A minibinder for a Planctomycetia protein, substitution by substitution

Our target was a carboxypeptidase regulatory-like domain-containing protein from Planctomycetia: MRSRCCRPRAASLGLVFGVLLFSGCGGTLDNTTHVSGTVTFDGKPLPAGMIVFEPDPAKGNRGQQGHADIKDGRFDTRSSGKGVAIGPQVVRITGGDGANPEPFTPFGKLLFEEHTVRLDVSKEPSAFQLDVPSPKHKKK

We began with this 83-residue minibinder: MREILVKALELMKERIKSYKDADEEDLRELRQQFRVAKLMLSKGDDEKALEIIRYLAELMKKIEEKYGYASFYQKVERILKEL

Computed backbone of the complex, before any changes:
Amino acid sequence: MRSRCCRPRAASLGLVFGVLLFSGCGGTLDNTTHVSGTVTFDGKPLPAGMIVFEPDPAKGNRGQQGHADIKDGRFDTRSSGKGVAIGPQVVRITGGDGANPEPFTPFGKLLFEEHTVRLDVSKEPSAFQLDVPSPKHKKK
Amino acid sequence: MREILVKALELMKERIKSYKDADEEDLRELRQQFRVAKLMLSKGDDEKALEIIRYLAELMKKIEEKYGYASFYQKVERILKEL
């Protein structure tokens, strides 16, 4: 079909670059990646929520804030969100029970105050296993 | 629309800090919904963010009436009428 195209058929490096050659080849995308993983609350899959990856400014990281929806304890920025910057991150997790949501409760009833975790995102695709401990303690 | 919602959330953030006499139970849902509204703006869902901001305004009104704070809720409604 396009035999005179400069793309070789089998070169995976050329394919990745060539796929985004005309519209998606940007330094910004080279500084980001996608992440996936699981989120549990009190040992059970978090029914609904959102995870946000904020580059950690205290460690000098900058760049695109990434996010993904959490559904049935799983998230993947490829399918439901935005990619994340490489480097140290402050990760913020919001989660709810996913039950019978009213128009103003997209995650159902929220199960905890925002949970924060610090981790590093590498250029290689990563999968994370994150657990939010129950706030059942009598905390003030 | 997005800029108006960001302005409303910034004003709400500052107002919520002033509710020093309110019980933590009353403030918990308010702060959580504020966080959810910011999350919806971050993902570009301005319509859902607006829905949550309207709910926030109702929660703030209830707190202001319960604890005797000066009304702030009407200021948010004026800003949102520009949508």

The site combined target strands, carrying M50, H67, D69 and T94, with a loop region rich in nonpolar side chains: P103, F104, P106, F107 and L110. Binder helix 2 lay across both, while helix 3 met the loop around F104. The structures and binding outcomes here all came from computational prediction, and none was measured. At each step, a script made substitutions in the parent sequence, the best design up to that point.

1. We started with M40I+K48E. M40, on helix 2, rested against target F107, and K48, on helix 3, hydrogen-bonded to the backbone of target P103. The prediction was a probable impairment, so the parent stayed. The variant could not be placed reliably on the target. Isoleucine has less reach than methionine, and glutamate cannot donate lysine's hydrogen bond, so either substitution might have been responsible.

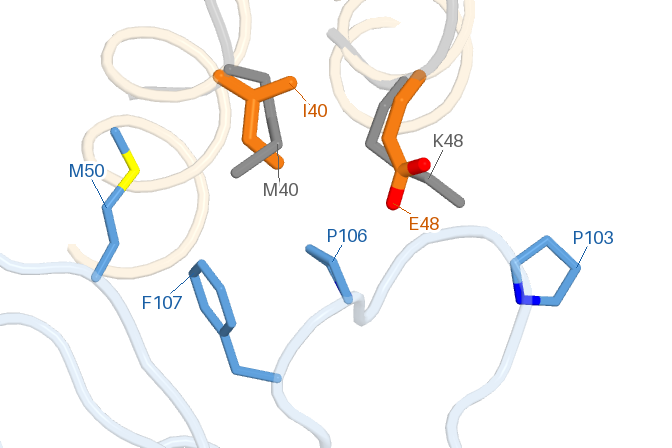
M40I+K48E laid onto the parent's pose, with old side chains gray, new ones orange, and target M50, P103, P106 and F107 blue. Each close-up shows one of several predicted models, with close polar atoms joined by dashes; some don't hold up in repeat predictions, and the text doesn't count them.

2. Next came K43E alone. K43, on helix 2, lay against target M50 and H67 and formed a salt bridge with D69. With this substitution, engagement was expected to be impaired, and it was dropped. No dependable pose emerged, but the likely reason was simple: reversing the charge would replace attraction to D69 with repulsion.

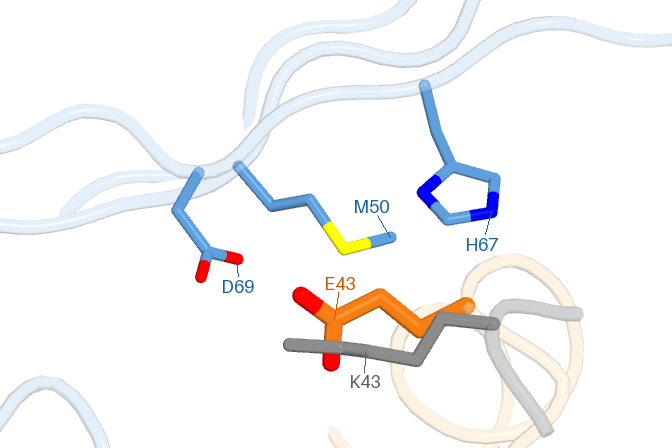
K43E beside target M50, H67 and D69.

3. I52V+Y55F altered helix 3, where I52 touched target F104 and P106, and Y55 touched F104. Predicted affinity stayed about where it was, and the parent was retained. Both new residues still met F104, although the valine no longer reached P106. Apparently this patch could spare a methyl group and a hydroxyl while keeping its nonpolar contact with F104.

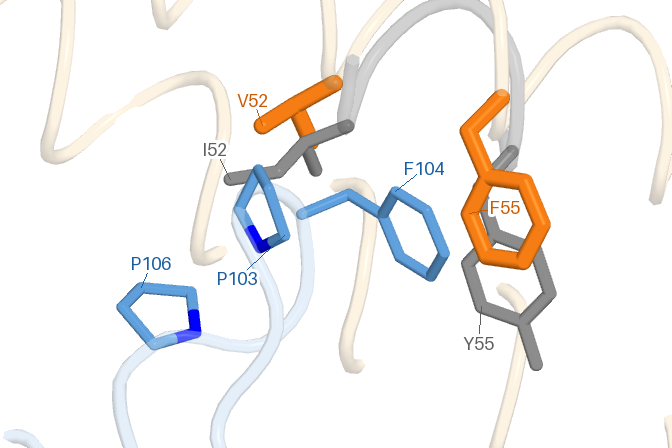
I52V+Y55F near target P103, F104 and P106.

4. I52T+K75D changed that same isoleucine, next to target F104 and P106, along with K75, a helix 4 residue with no lasting target contact. Modelled binding weakened relative to the parent, which stayed, and the variant's placement was uncertain. Threonine is about valine's size, so its polarity may have suited the patch poorly, though an indirect effect of K75D could not be excluded.

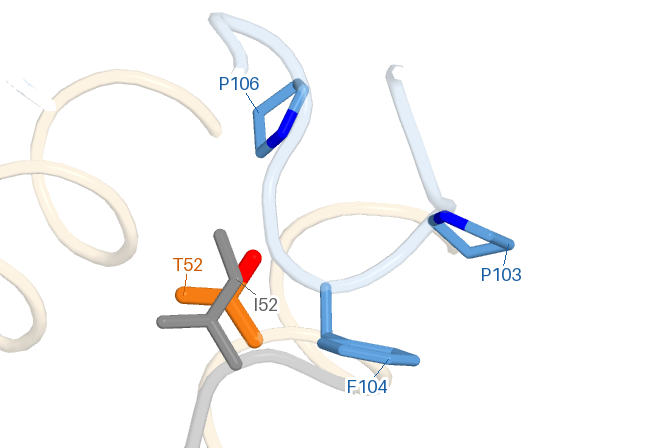
I52T with target P103, F104 and P106.

5. R35K+L39V took us back to helix 2. R35 grazed target E114, while L39 sat against target M50 and T94. Computed affinity was lower, and the pair was set aside without a trustworthy pose. Lysine kept the positive charge, whereas valine shortened a packing side chain. Poorer packing at position 39 was therefore plausible, but was not tested separately.

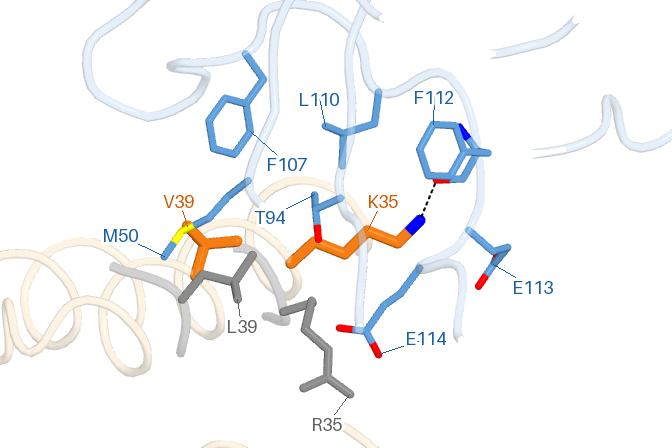
R35K+L39V among target M50, T94, F107, L110, E113 and E114.

6. R35E+K43E reversed two charges, at the arginine that brushed target E114 and the lysine paired with target D69. The predicted outcome for engagement was a loss, and the parent stood. There was no reliable pose to inspect. Both glutamates would presumably have faced acidic residues, but K43E had already been unfavorable alone, so this told us little about R35E.

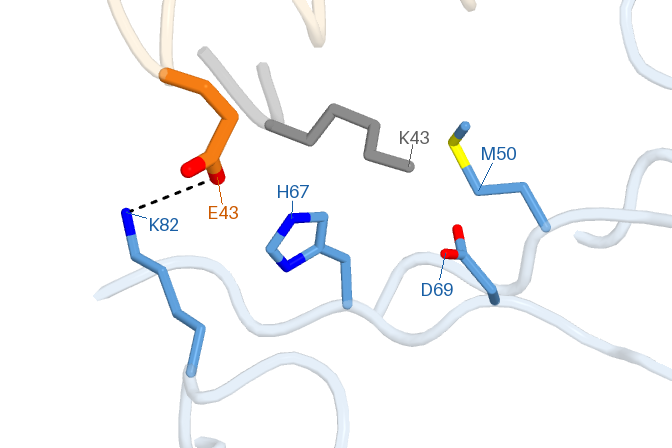
K43E with target M50, H67, D69 and K82.

7. R28N+Q32L lay earlier along helix 2, where R28 skimmed target E113 and Q32 leaned on target L110. This was computed to be a probable impairment, and neither substitution was kept. Leucine might seem a natural partner for L110, but the variant had no well-defined placement, and the contacts left the result unexplained.

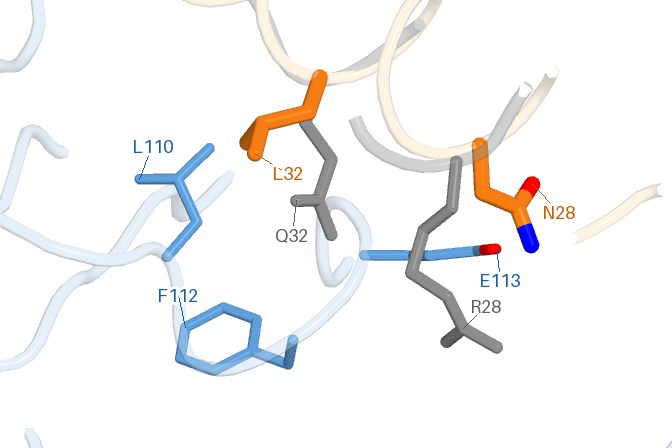
R28N+Q32L laid onto the parent's pose, near target L110, F112 and E113.

8. V36I+S42I enlarged two helix 2 side chains. V36 contacted target P106, F107 and L110, while S42 only just reached target Q65. Engagement was predicted to be greatly enhanced, and this became the parent sequence. I42 now nestled against target M50, V52 and H67. I36 kept only P106, and binder L39 gained target F107. Covering the largely nonpolar strand surface with isoleucine in place of a small polar serine was an attractive explanation, although the two substitutions were never separated.

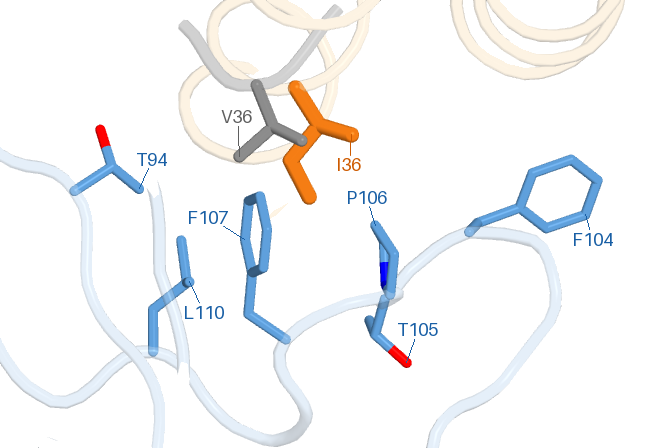
V36I among target T94, F104, P106, F107 and L110.

9. In L39V+K48E, the original leucine touched target M50, T94 and F107, and the lysine made only glancing contact with target P103. Predicted affinity fell, so the parent was unchanged. V39 lost T94, and E48 had no steady partner. The pose shifted, bringing binder I36 onto target F107 and binder K38 near the like-charged target R92. As in step 5, valine may have been too short, though K48E could also have contributed.

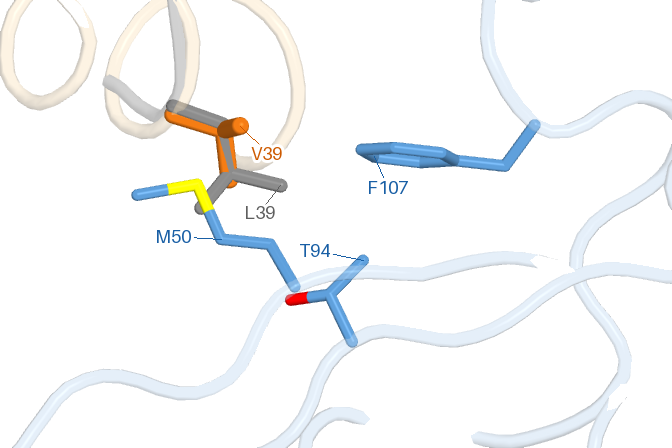
L39V with target M50, T94 and F107, the parent binder laid onto the new pose.

10. I42F+K43E changed neighbors over the strands. I42 lay against target M50, V52 and H67, and K43 touched M50 and paired with D69. Modelled binding was greatly weakened, and the variant was discarded, with no credible pose. The charge reversal probably hurt again, and a bulky phenylalanine may have added crowding.

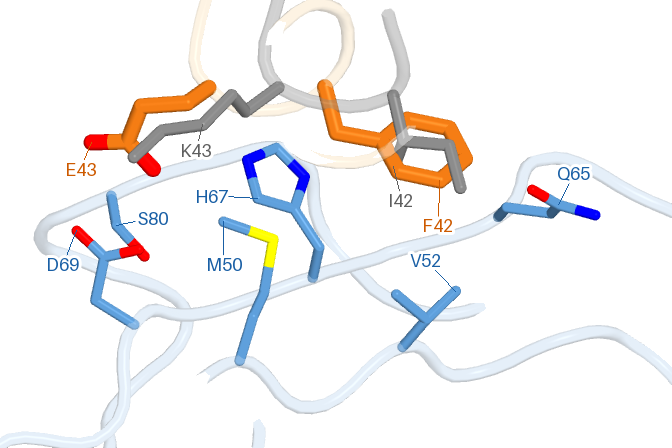
I42F+K43E facing target M50, V52, Q65, H67 and D69.

11. R35T replaced an arginine that, in this parent, lay along target T94, E113 and E114. Computed affinity was similar, and the arginine stayed. Threonine only brushed T94 and E114, but binder R31 and K38 formed salt bridges with target E113 and E114, respectively. Those neighbors may have compensated for the lost packing.

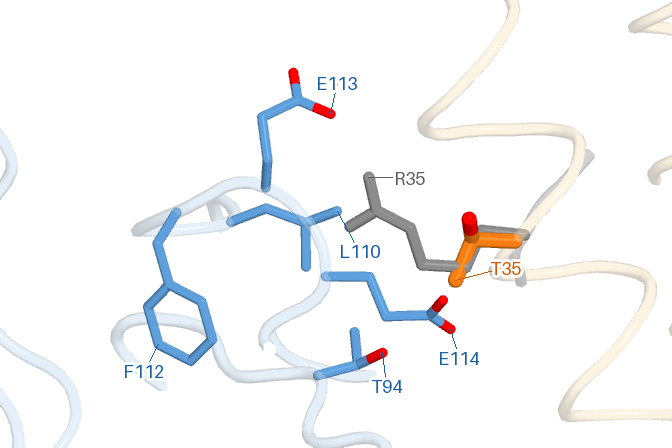
R35T near target T94, L110, F112, E113 and E114.

12. K48A+E51A trimmed two charged residues on helix 3. Both lightly touched target P103, and E51 also grazed F104. The predicted outcome was essentially no change, so the parent remained. A48 had no persistent contact, and A51 just reached F104. Neither long side chain seemed essential in this parent, although their effects could have offset each other.

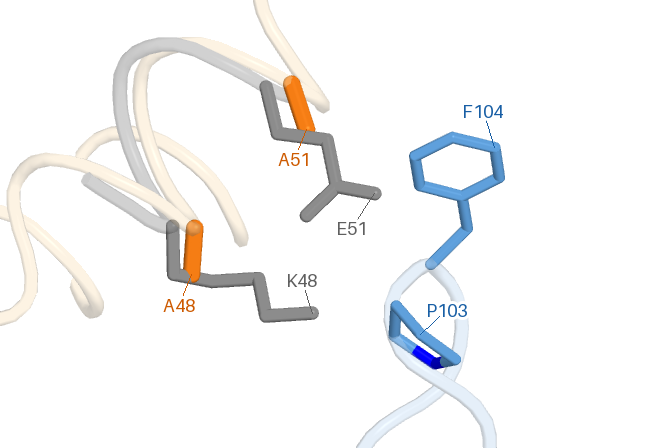
K48A+E51A beside target P103 and F104.

13. M40Y+L41N came next, on helix 2. M40 now had only marginal contact with target P106 and F107, and L41 had no regular target partner. The prediction was a probable improvement, and both were carried forward. Y40 lay against target P103 and P106 and hydrogen-bonded to the P103 backbone, while binder I36 regained F107. N41 made no steady contact. Aromatic rings pack well against prolines, which made tyrosine a plausible contributor, but it was not tested alone.

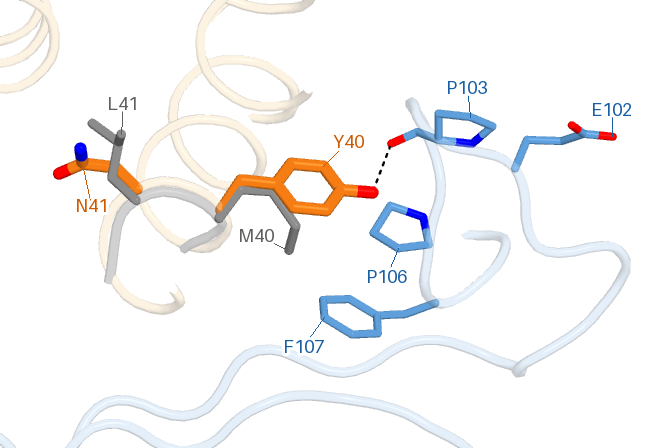
M40Y+L41N with target E102, P103, P106 and F107.

14. R35T+I52Y involved both contacting helices. R35 now touched target T94 and E114 and hydrogen-bonded to the F112 backbone, while I52 met target F104. Engagement was expected to be impaired, and the parent was kept. T35 retained only T94, and Y52 reached F104 and P106. Elsewhere, binder Q33 lost target F104, binder I36 lost F107, and Y40 lost its hydrogen bond. Since R35T had been neutral in an earlier parent, the larger residue at 52 may have disturbed the fit along the loop.

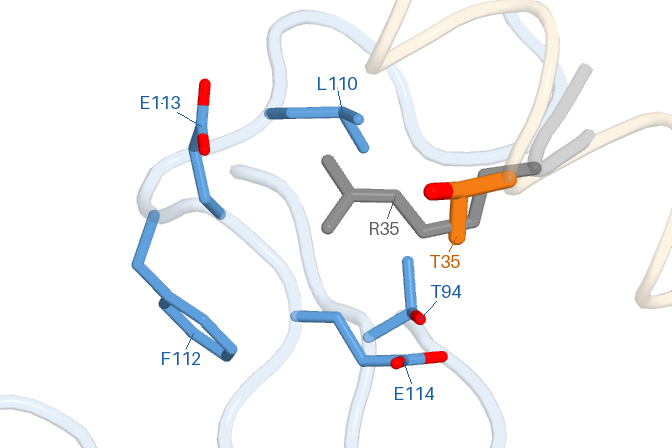
R35T beside target T94, L110, F112, E113 and E114.

15. L39K+E51D replaced the leucine lying against target M50, T94 and F107, and the glutamate that now rested on target F104. Predicted affinity fell sharply, and the pair was rejected. The binder could not be positioned with any certainty. Burying a lysine charge in largely nonpolar surroundings would probably be costly, though shortening residue 51 might also have mattered.

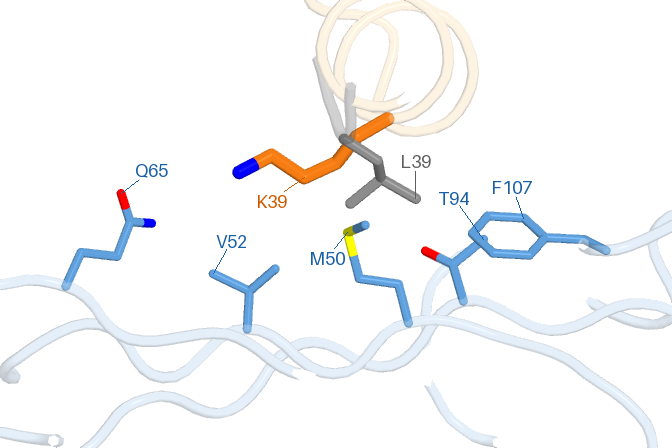
L39K among target M50, V52, Q65, T94 and F107.

16. R35I exchanged the arginine that contacted target T94 and E114 and hydrogen-bonded to the F112 backbone. Modelled binding improved, and the variant became the parent. I35 sat against target T94 and E113. Binder R31 and Q32 also gained contact with E113, with R31 forming a salt bridge. That bridge had appeared with threonine too, so isoleucine's larger nonpolar surface was the likelier advantage.

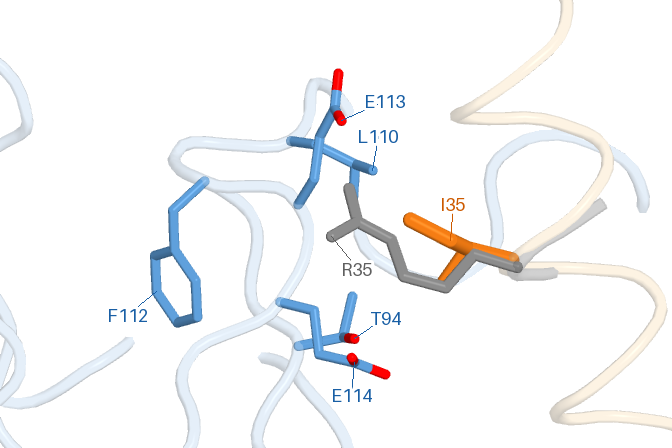
R35I with target T94, L110, F112, E113 and E114.

The best design overall carried R35I+V36I+M40Y+L41N+S42I. It had a confidently modelled interface and was predicted to bind far better than the starting design.

Its sequence was: MREILVKALELMKERIKSYKDADEEDLRELRQQFIIAKLYNIKGDDEKALEIIRYLAELMKKIEEKYGYASFYQKVERILKEL

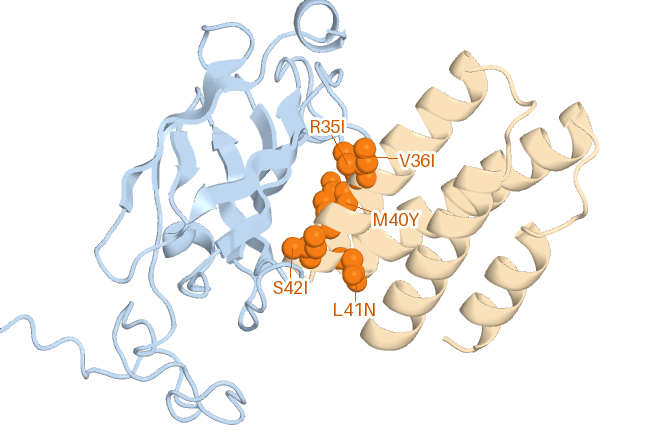
The whole final complex, with the target pale blue, the binder pale orange, and side chains that differ from the start as orange spheres.

So what did this target want from a binder? The predictions favored a nonpolar face on helix 2, with I35 against target T94 and E113, I36 against P106 and F107, L39 against M50, T94 and F107, and I42 against M50, V52 and H67. The favored design also had tyrosine at position 40, meeting both loop prolines and the P103 backbone. Around this face, binder R31, K38 and K43 paired with target E113, E114 and D69, respectively. Binder Q32 leaned on target L110 and E113, and binder Q33 hydrogen-bonded to the F104 backbone. On helix 3, E51, I52 and Y55 gathered around target F104, where conservative nonpolar replacements at 52 and 55 were tolerated.

The clearest thing to avoid, according to the predictions, was glutamate at position 43, opposite target D69. With less certainty, because these substitutions came in pairs, they also disfavored a shorter or charged residue at 39, phenylalanine at 42, glutamate at 48, and threonine or tyrosine at 52.